# Shaping a minibinder for a DUF1934 protein

A lysine of the target lies among hydrophobic side chains, where it hydrogen-bonds to the backbone of the binder's last residue. The site is built mostly from strands and belongs to a DUF1934 domain-containing protein from Clostridioides mangenotii. Every structure here is a model, and every verdict on binding is a prediction from the modelled interface, not a measurement.

Target sequence: MNVNIDISTRQAIGDNEVDFLEVKTLGRIYYKKDGVYIVYKEVEDEMEVTNTIKILDGSISIKKFGNVESLMTFKEDCLTTTKYKTPQGVILMNIKTNFMSIDFKDDDSVEVNLNYDIEIQDLLSGKNDINIKITKAE

Starting 87-residue binder: MTKEEVKKYVKELLNQPPKNNVQRYVKFPDDGEIRPLPSYKDLFKIIKLLFEKLEKLEKLPPDSKEAKEIREEARVLARVVYNFSAF

Predicted structure:
């Protein structure tokens, strides 16, 4: 099923630095036996990155595959490590999931909220608040 | 590259919108401007520079003035990586 994907992210870095990000794109939703899969593909010149949001029992993951490869896994009160793989090397990210919610609405829309702490290469620490809205596309 | 040179480089990348089918934007609170994130090619250049900074940090005393300055430069670069981390 074709869907609109709207992702709003608040990225806090230290006391006074906050970045607000938005991703707006088209993708597909798949209802499988083990969970729900939301997929969109990025195409930038010769580069391709496929993004998969998996909603499984008790966990959410964000997978990047292609010219960037990563698997970011969220499970409440769990520490996870992500290897963010690029042609220039692998960046390590440590994630502590504080809160996640998933709302499957009556109109076939899906809303996900994630709050987690992240540390990148023992260099930068931040807090992410992500809202993902999946709505049926024409 | 000094901290100011790194900041200038990142700003120049943010003024060059990529040809990407996905609409990805960032809003910085200090000026309120909405800008597209850099391309993946530019992200990879930022990551290469970040690793160069981290390599220099390994060779310095952790509490030295030079280590503190390079760490701040690396944090500017890591902020772009952070923008790309989830989506």
């Amino acid at each position: 099923m074709n869907v609109n994907i709207d992702i709003s992210t608040r990225q806090a870095i230290g006391d006074n630095e906050v970045d607000f990000l938005e991703v707006k794109t088209l993708g597909r939703i798949y209802y499988k036996k083990d969970g729900v899969y939301i997929v969109y593909k990025e195409v930038e010149d010769e580069m391709e990155v496929t993004n998969t949001i998996k909603i499984l029992d008790g966990s959410i993951s964000i997978k990047k595959f292609g010219n960037v490869e990563s698997l970011m896994t969220f499970k409440e009160d769990c520490l996870t490590t992500t290897k963010y793989k690029t042609p220039q090397g692998v960046i390590l990210m440590n994630i502590k999931t504080n809160f996640m919610s998933i709302d499957f609405k009556d109109d076939d829309s899906v809303e996900v909220n994630l709050n987690y702490d992240i540390e990148i290469q023992d260099l930068l620490s931040g807090k992410n608040d992500i809202n993902i809205k999946i709505t049926k596309a024409e | 590259m000094t901290k100011e040179e790194v900041k200038k480089y990142v700003k120049e990348l943010l003024n060059q919108p990529p040809k990407n089918n996905v609409q990805r934007y960032v809003k910085f609170p200090d000026d309120g401007e909405i800008r597209p994130l850099p391309s993946y090619k530019d992200l990879f250049k930022i990551i290469k520079l970040l690793f160069e900074k981290l390599e220099k940090l390994e060779k310095l005393p952790p509490d030295s003035k030079e280590a503190k300055e390079i760490r701040e430069e690396a944090r500017v670069l890591a902020r772009v990586v952070y923008n790309f981390s989830a989506f």

Substitutions always refer to the binder. Each mutant is built on and compared with the template, the best design so far.

## N20→Q/Q23→Y

Binder loop residue N20 hydrogen-bonds to the target's E42 and E44, while strand residue Q23 pairs backbones with target K24. What do glutamine and tyrosine do here?

Computed binding stays about level, and the template is kept. Q20 rests against E44 without either hydrogen bond, suggesting those bonds are dispensable. Y23 preserves the pairing, which uses only main-chain atoms.

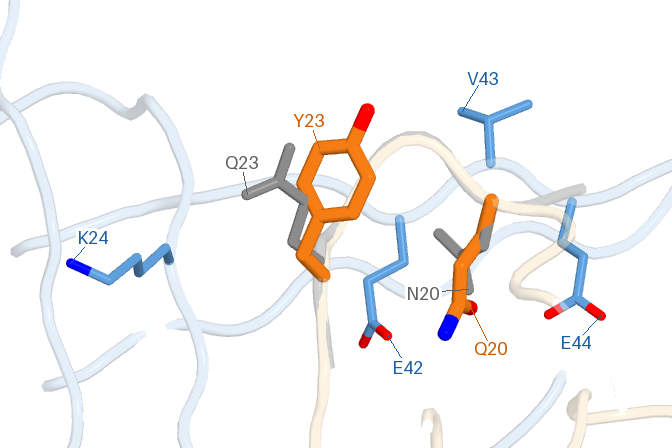
N20→Q/Q23→Y beside target K24, E42 and E44, with old side chains gray, new ones orange and target residues blue. Throughout, dashed lines are the polar contacts of just the one model drawn; a bond that most other predictions lack is treated as absent in the text.

## N20→K/S85→W

N20 faces the target's glutamates, and S85, on the binder's third helix, touches target M93. How do a positive charge and a large ring fare?

The mutant is a far poorer predicted binder. K20 forms no salt bridge, while W85 reaches target M72, Y84 and I118, among others. Binder Y82 loses a hydrogen bond to target K127, so the ring may be wedging the helix out of place.

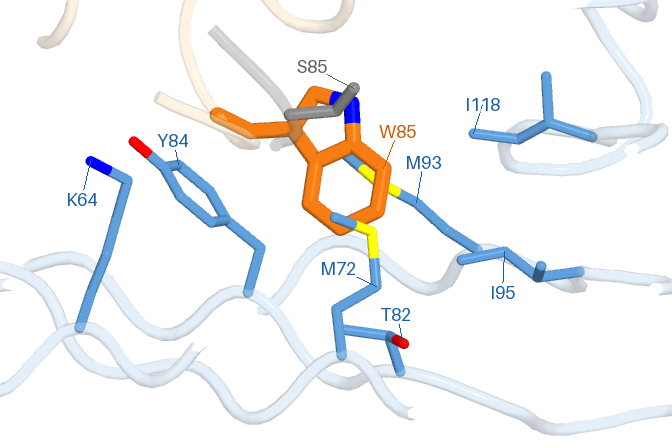
S85→W among target M72, Y84, M93 and I118.

## N20→S/Y40→L

Like N20, Y40 on the binder's second helix hydrogen-bonds to target E42; it also contacts E44, V49 and V68. What follows when both shrink?

Computed binding goes up, and this mutant becomes the template. S20 still bonds to E42, while L40 lies against target E42, E44 and M47. Binder K19 and K41 now also meet E44, so the smaller pair may let this region settle better.

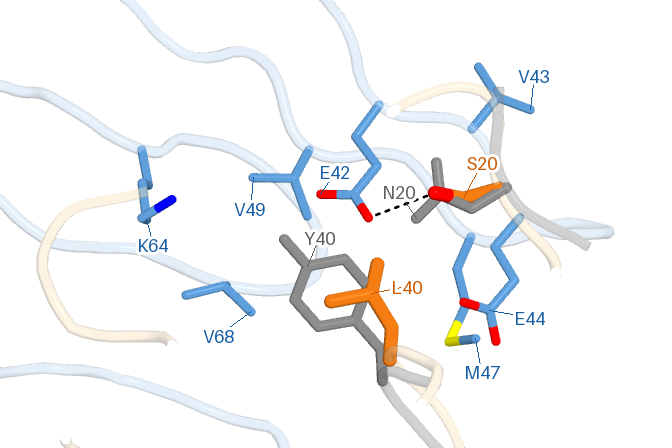
N20→S/Y40→L near target E42, E44 and M47.

## K48→L/R79→H

The binder's K48, on helix two, leans on target Q88. Its R79, on helix three, forms salt bridges with target E17 and D19. What happens without these charges?

The modelled interaction gets weaker. L48 still touches Q88, but H79 offers only a hydrogen bond to D19 in place of the salt bridges. Short and mostly neutral, histidine probably suits this acidic patch less well.

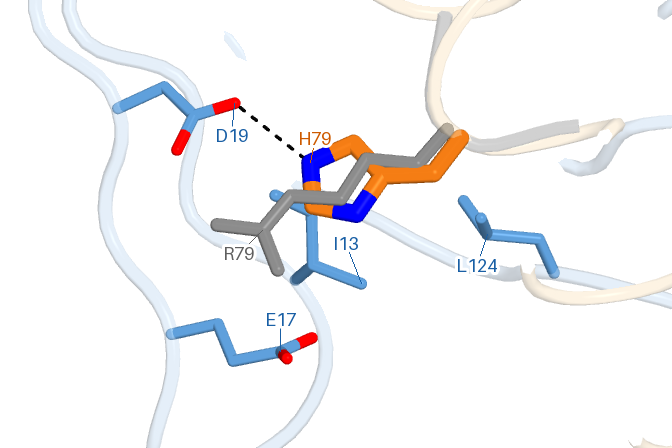
R79→H beside target I13, E17 and D19.

## L40→M/F87→W

Binder L40 covers target E42, E44 and M47, and the terminal F87 fills a pocket lined by target I7, I53, I62, I130 and I132. How do methionine and tryptophan compare?

The pair is predicted to destabilize the complex. M40 adds target V49, and W87 keeps those isoleucines while hydrogen-bonding to target T9. However, binder F84 loses its backbone bond to target Y84, perhaps because the larger ring shifts the tail.

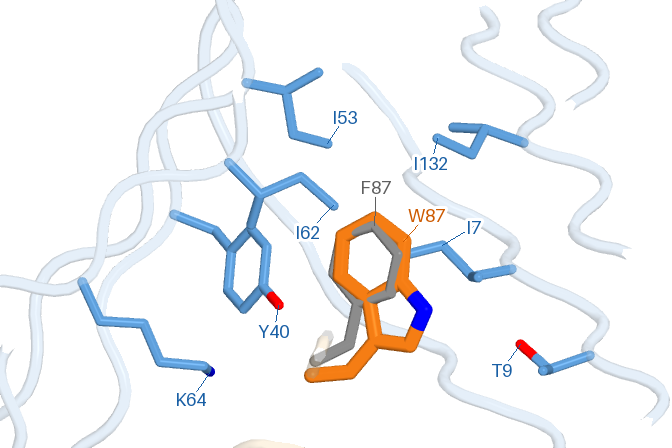
F87→W among target I7, T9, I53, I62 and I132.

## P29→K/F44→A

Binder loop residue P29 touches target V18, while F44 on helix two spreads across target M47, N67, V68, T86 and P87. What do lysine and alanine bring?

Computed binding goes down. K29 only grazes the target, and A44 scarcely reaches M47. Binder I47 also loses target Q88 and I91, so removing the ring probably loosens the helix's seating.

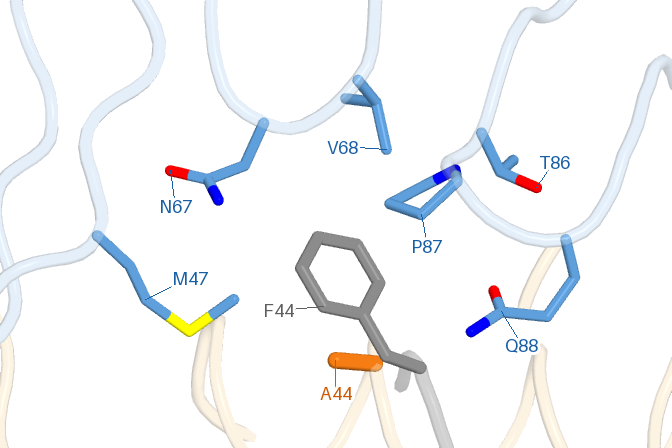
F44→A opposite target M47, V68, T86 and P87.

## V22→K/F84→D

Binder loop residue V22 nestles against target T25, Y40 and E42, and F84 on helix three bonds to target Y84 through its backbone. What is the effect of charging both?

This mutant is inferior by the score. K22 finds no lasting partner. D84 hydrogen-bonds to Y84 but sits near the target's negative E42. Lost packing and charge repulsion could both contribute.

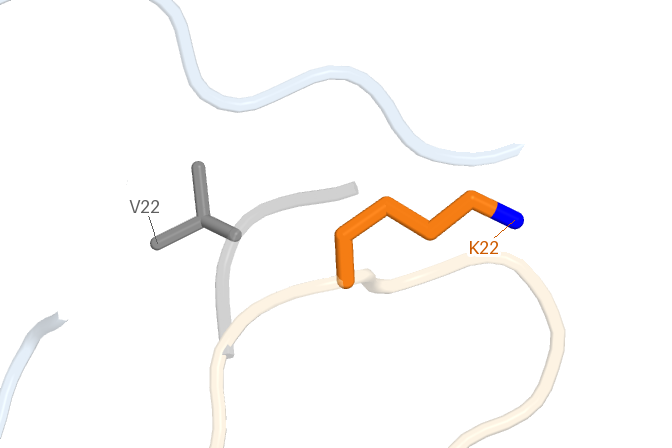
V22→K, with the old binder overlaid on the new pose and no target residue near enough to draw.

## F44→S/A78→I

Binder F44 covers the patch around target V68 and P87, and A78 on helix three touches target L124. What comes of moving bulk from one helix to the other?

The result is a poorer predicted binder. I78 gains target I120, Q121 and L123, but S44 hardly meets the surface. As with alanine, the uncovered patch is the likely cost.

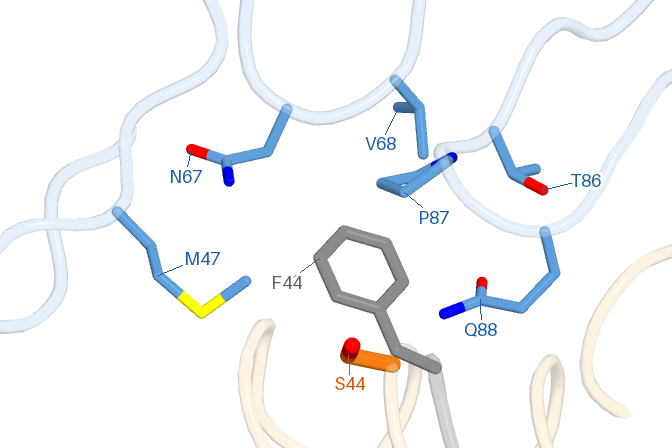
F44→S facing target M47, V68, T86 and P87.

## K48→I/A86→F

Binder K48 touches target Q88, while A86 in the tail only brushes target I62, I130 and their neighbours. How do two hydrophobic replacements perform?

Computed binding drops steeply. I48 keeps Q88, and F86 reaches target I7, I62, F74, L114, I130 and I132. Several of these line the pocket used by binder F87, so the rings may compete for room.

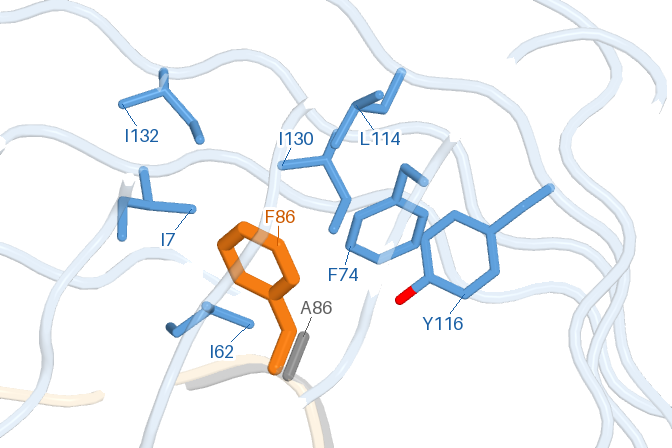
A86→F among target I7, I62, F74, L114, I130 and I132.

## Y82→M/N83→H

On the binder's third helix, Y82 lies across target I13, I118, I120 and L124 and hydrogen-bonds to K127 and N128. Its neighbour N83 bonds to target Q11 and D19. What do methionine and histidine change?

The modelled interaction is about as strong as before, and the template stays. M82 drops the K127 and N128 bonds but keeps the hydrophobic partners, and H83 retains D19. Nonpolar coverage seems to matter more here than the lost bonds.

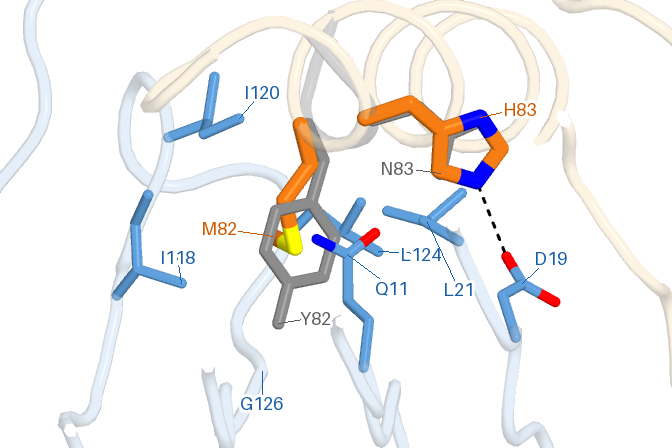
Y82→M/N83→H near target Q11, D19, I118, I120 and L124.

## F44→I/I47→Y

Binder F44 covers its broad patch, and I47, a helical turn along, contacts target T86, Q88 and I91. What if aromatic and aliphatic trade places?

The exchange is predicted to destabilize the complex. I44 holds only target M47 and P87. Y47 hydrogen-bonds to target Y84 but leaves I91, and that bond apparently cannot repay the lost packing.

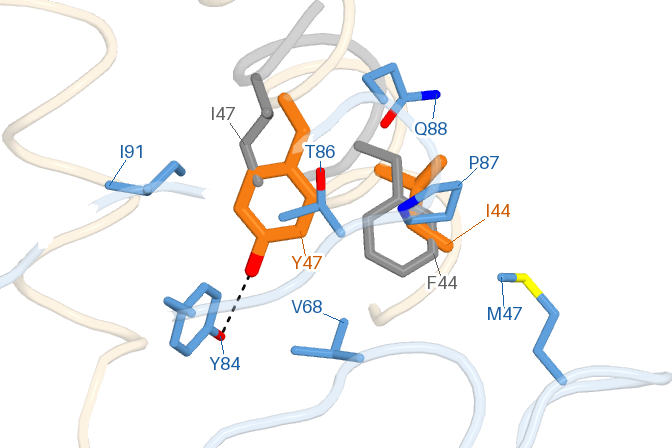
F44→I/I47→Y near target M47, Y84, T86, P87 and I91.

## K27→F/S85→F

The binder's strand residue K27 pairs backbones with target F20, and its S85 touches target M93. How does phenylalanine do at both?

The modelled interaction gets much weaker. F27 keeps the pairing and adds contact with F20, while F85 meets target Y84 and M93. Both mutants with a ring at 85 fall sharply, pointing to limited space, though neither isolates that substitution.

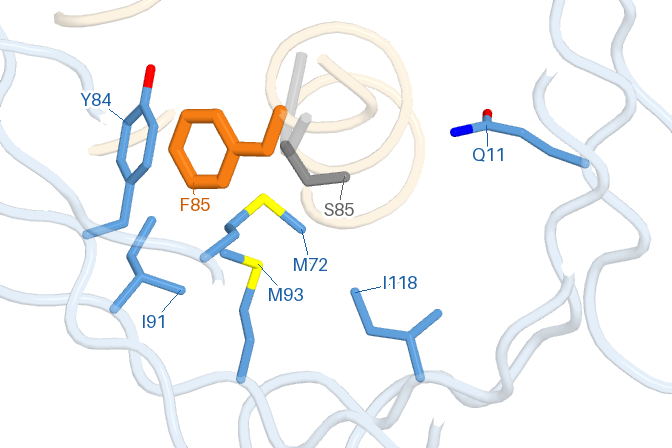
S85→F beside target M72, Y84, M93 and I118.

## Q23→E/F51→N

Binder Q23 pairs with and leans on target K24, while F51 on helix two covers target Q88, G89, V90 and I91. What do glutamate and asparagine do?

The mutant is a better predicted binder and becomes the template. E23 keeps the pairing without forming a salt bridge, and N51 hardly touches the target. Binder L43 and I47 now reach target Y84, so the helix may seat better, but the contacts do not clearly explain the gain.

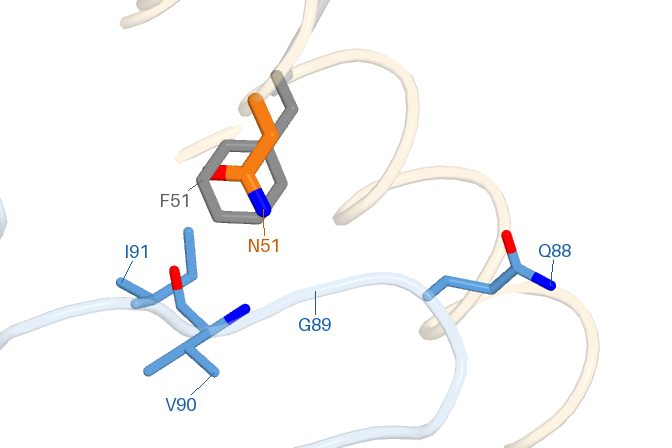
F51→N opposite target Q88, G89, V90 and I91.

## S20→H/P29→M

Binder S20 hydrogen-bonds to target E42 and touches E44, while P29 now only skims target V18 and D19. How do longer side chains fare in these loops?

Computed binding goes down. M29 gains a backbone bond to target V18 and contact with F20, but H20 loses E42, and binder K19 leaves E44. Loosening around the glutamates may outweigh the added strand pairing.

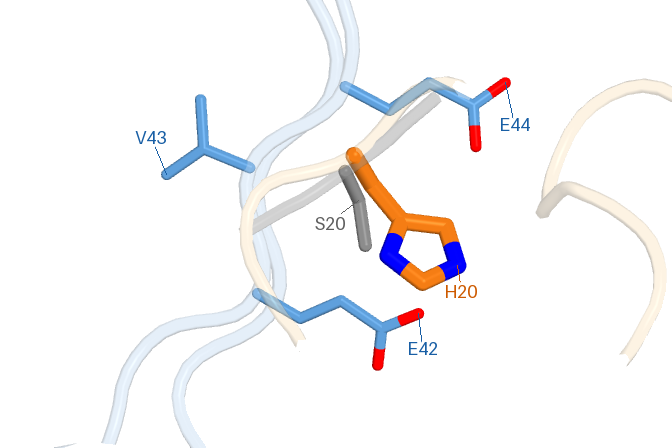
S20→H near target E42, V43 and E44.

## F84→L/F87→H

Binder F84 now makes only glancing contact with target K64 and Y84, while F87 occupies the isoleucine pocket. What do leucine and histidine make of these sites?

This mutant is markedly inferior by the score. L84 remains peripheral. H87 hydrogen-bonds to target T9 and turns toward L21 and V23, abandoning I53, I62, I130 and I132. The polar ring probably leaves this greasy pocket poorly filled.

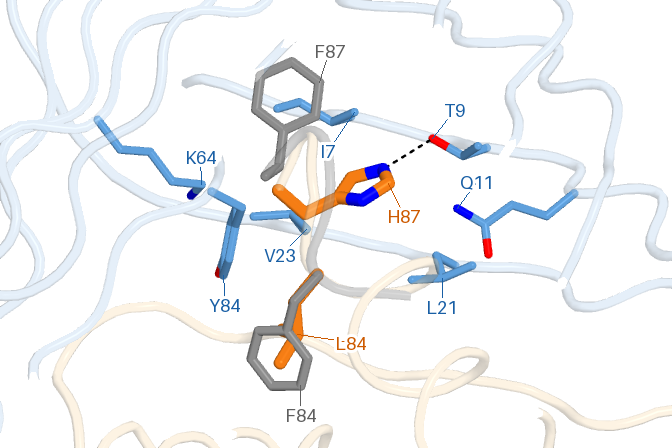
F84→L/F87→H with target I7, T9, L21, V23, K64 and Y84.

## E23→M/I47→F

Binder E23 pairs with target K24, and I47 sits against target Y84, G89 and I91. What follows from methionine and phenylalanine?

The pair is predicted to destabilize the complex severely. M23 leans on K24, and F47 adds target T86. Yet binder L43, L54 and V81 lose target Y84, Q121 and I91 respectively, suggesting that the ring props the helices away.

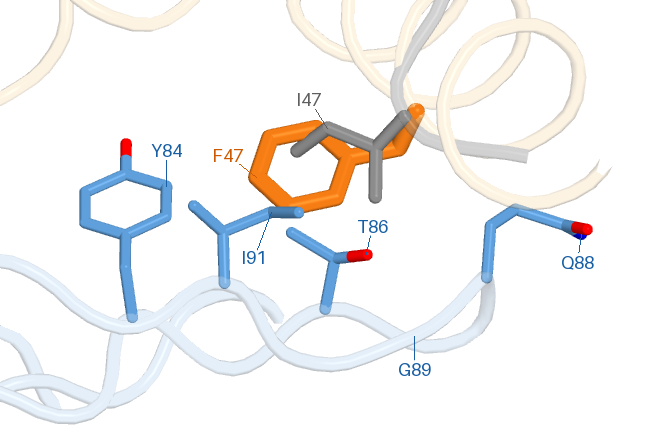
I47→F among target Y84, T86, G89 and I91.

## What this target wants

The best design carries N20→S/Q23→E/Y40→L/F51→N. It is a better predicted binder than the start, with a confidently modelled interface.

Final sequence: MTKEEVKKYVKELLNQPPKSNVERYVKFPDDGEIRPLPSLKDLFKIIKLLNEKLEKLEKLPPDSKEAKEIREEARVLARVVYNFSAF

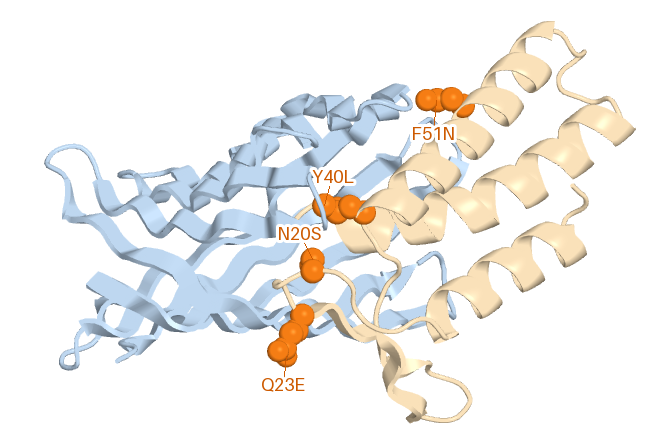
The final complex, with the target pale blue, the binder pale orange and side chains that differ from the start as orange spheres.

Because substitutions come in pairs, preferences at single positions remain inferences. The predictions favor phenylalanine at binder position 87 for the isoleucine pocket, and at 44 for the patch around target V68 and P87. They favor arginine at 79 facing target E17 and D19, and a large hydrophobic surface at 82, where tyrosine or methionine serves.

Binder positions 23, 25 and 27 pair backbones with the target's strand. Near target E42, the models prefer compact S20 and V22, with L40 alongside. Position 51 needs no ring, and the best design has asparagine there.

The predictions argue against rings at binder positions 47, 85 and 86, smaller side chains at 44, histidine or tryptophan at 87, and an acid at 84. Extra contacts at one position often come with losses elsewhere, so judge each substitution by the whole interface.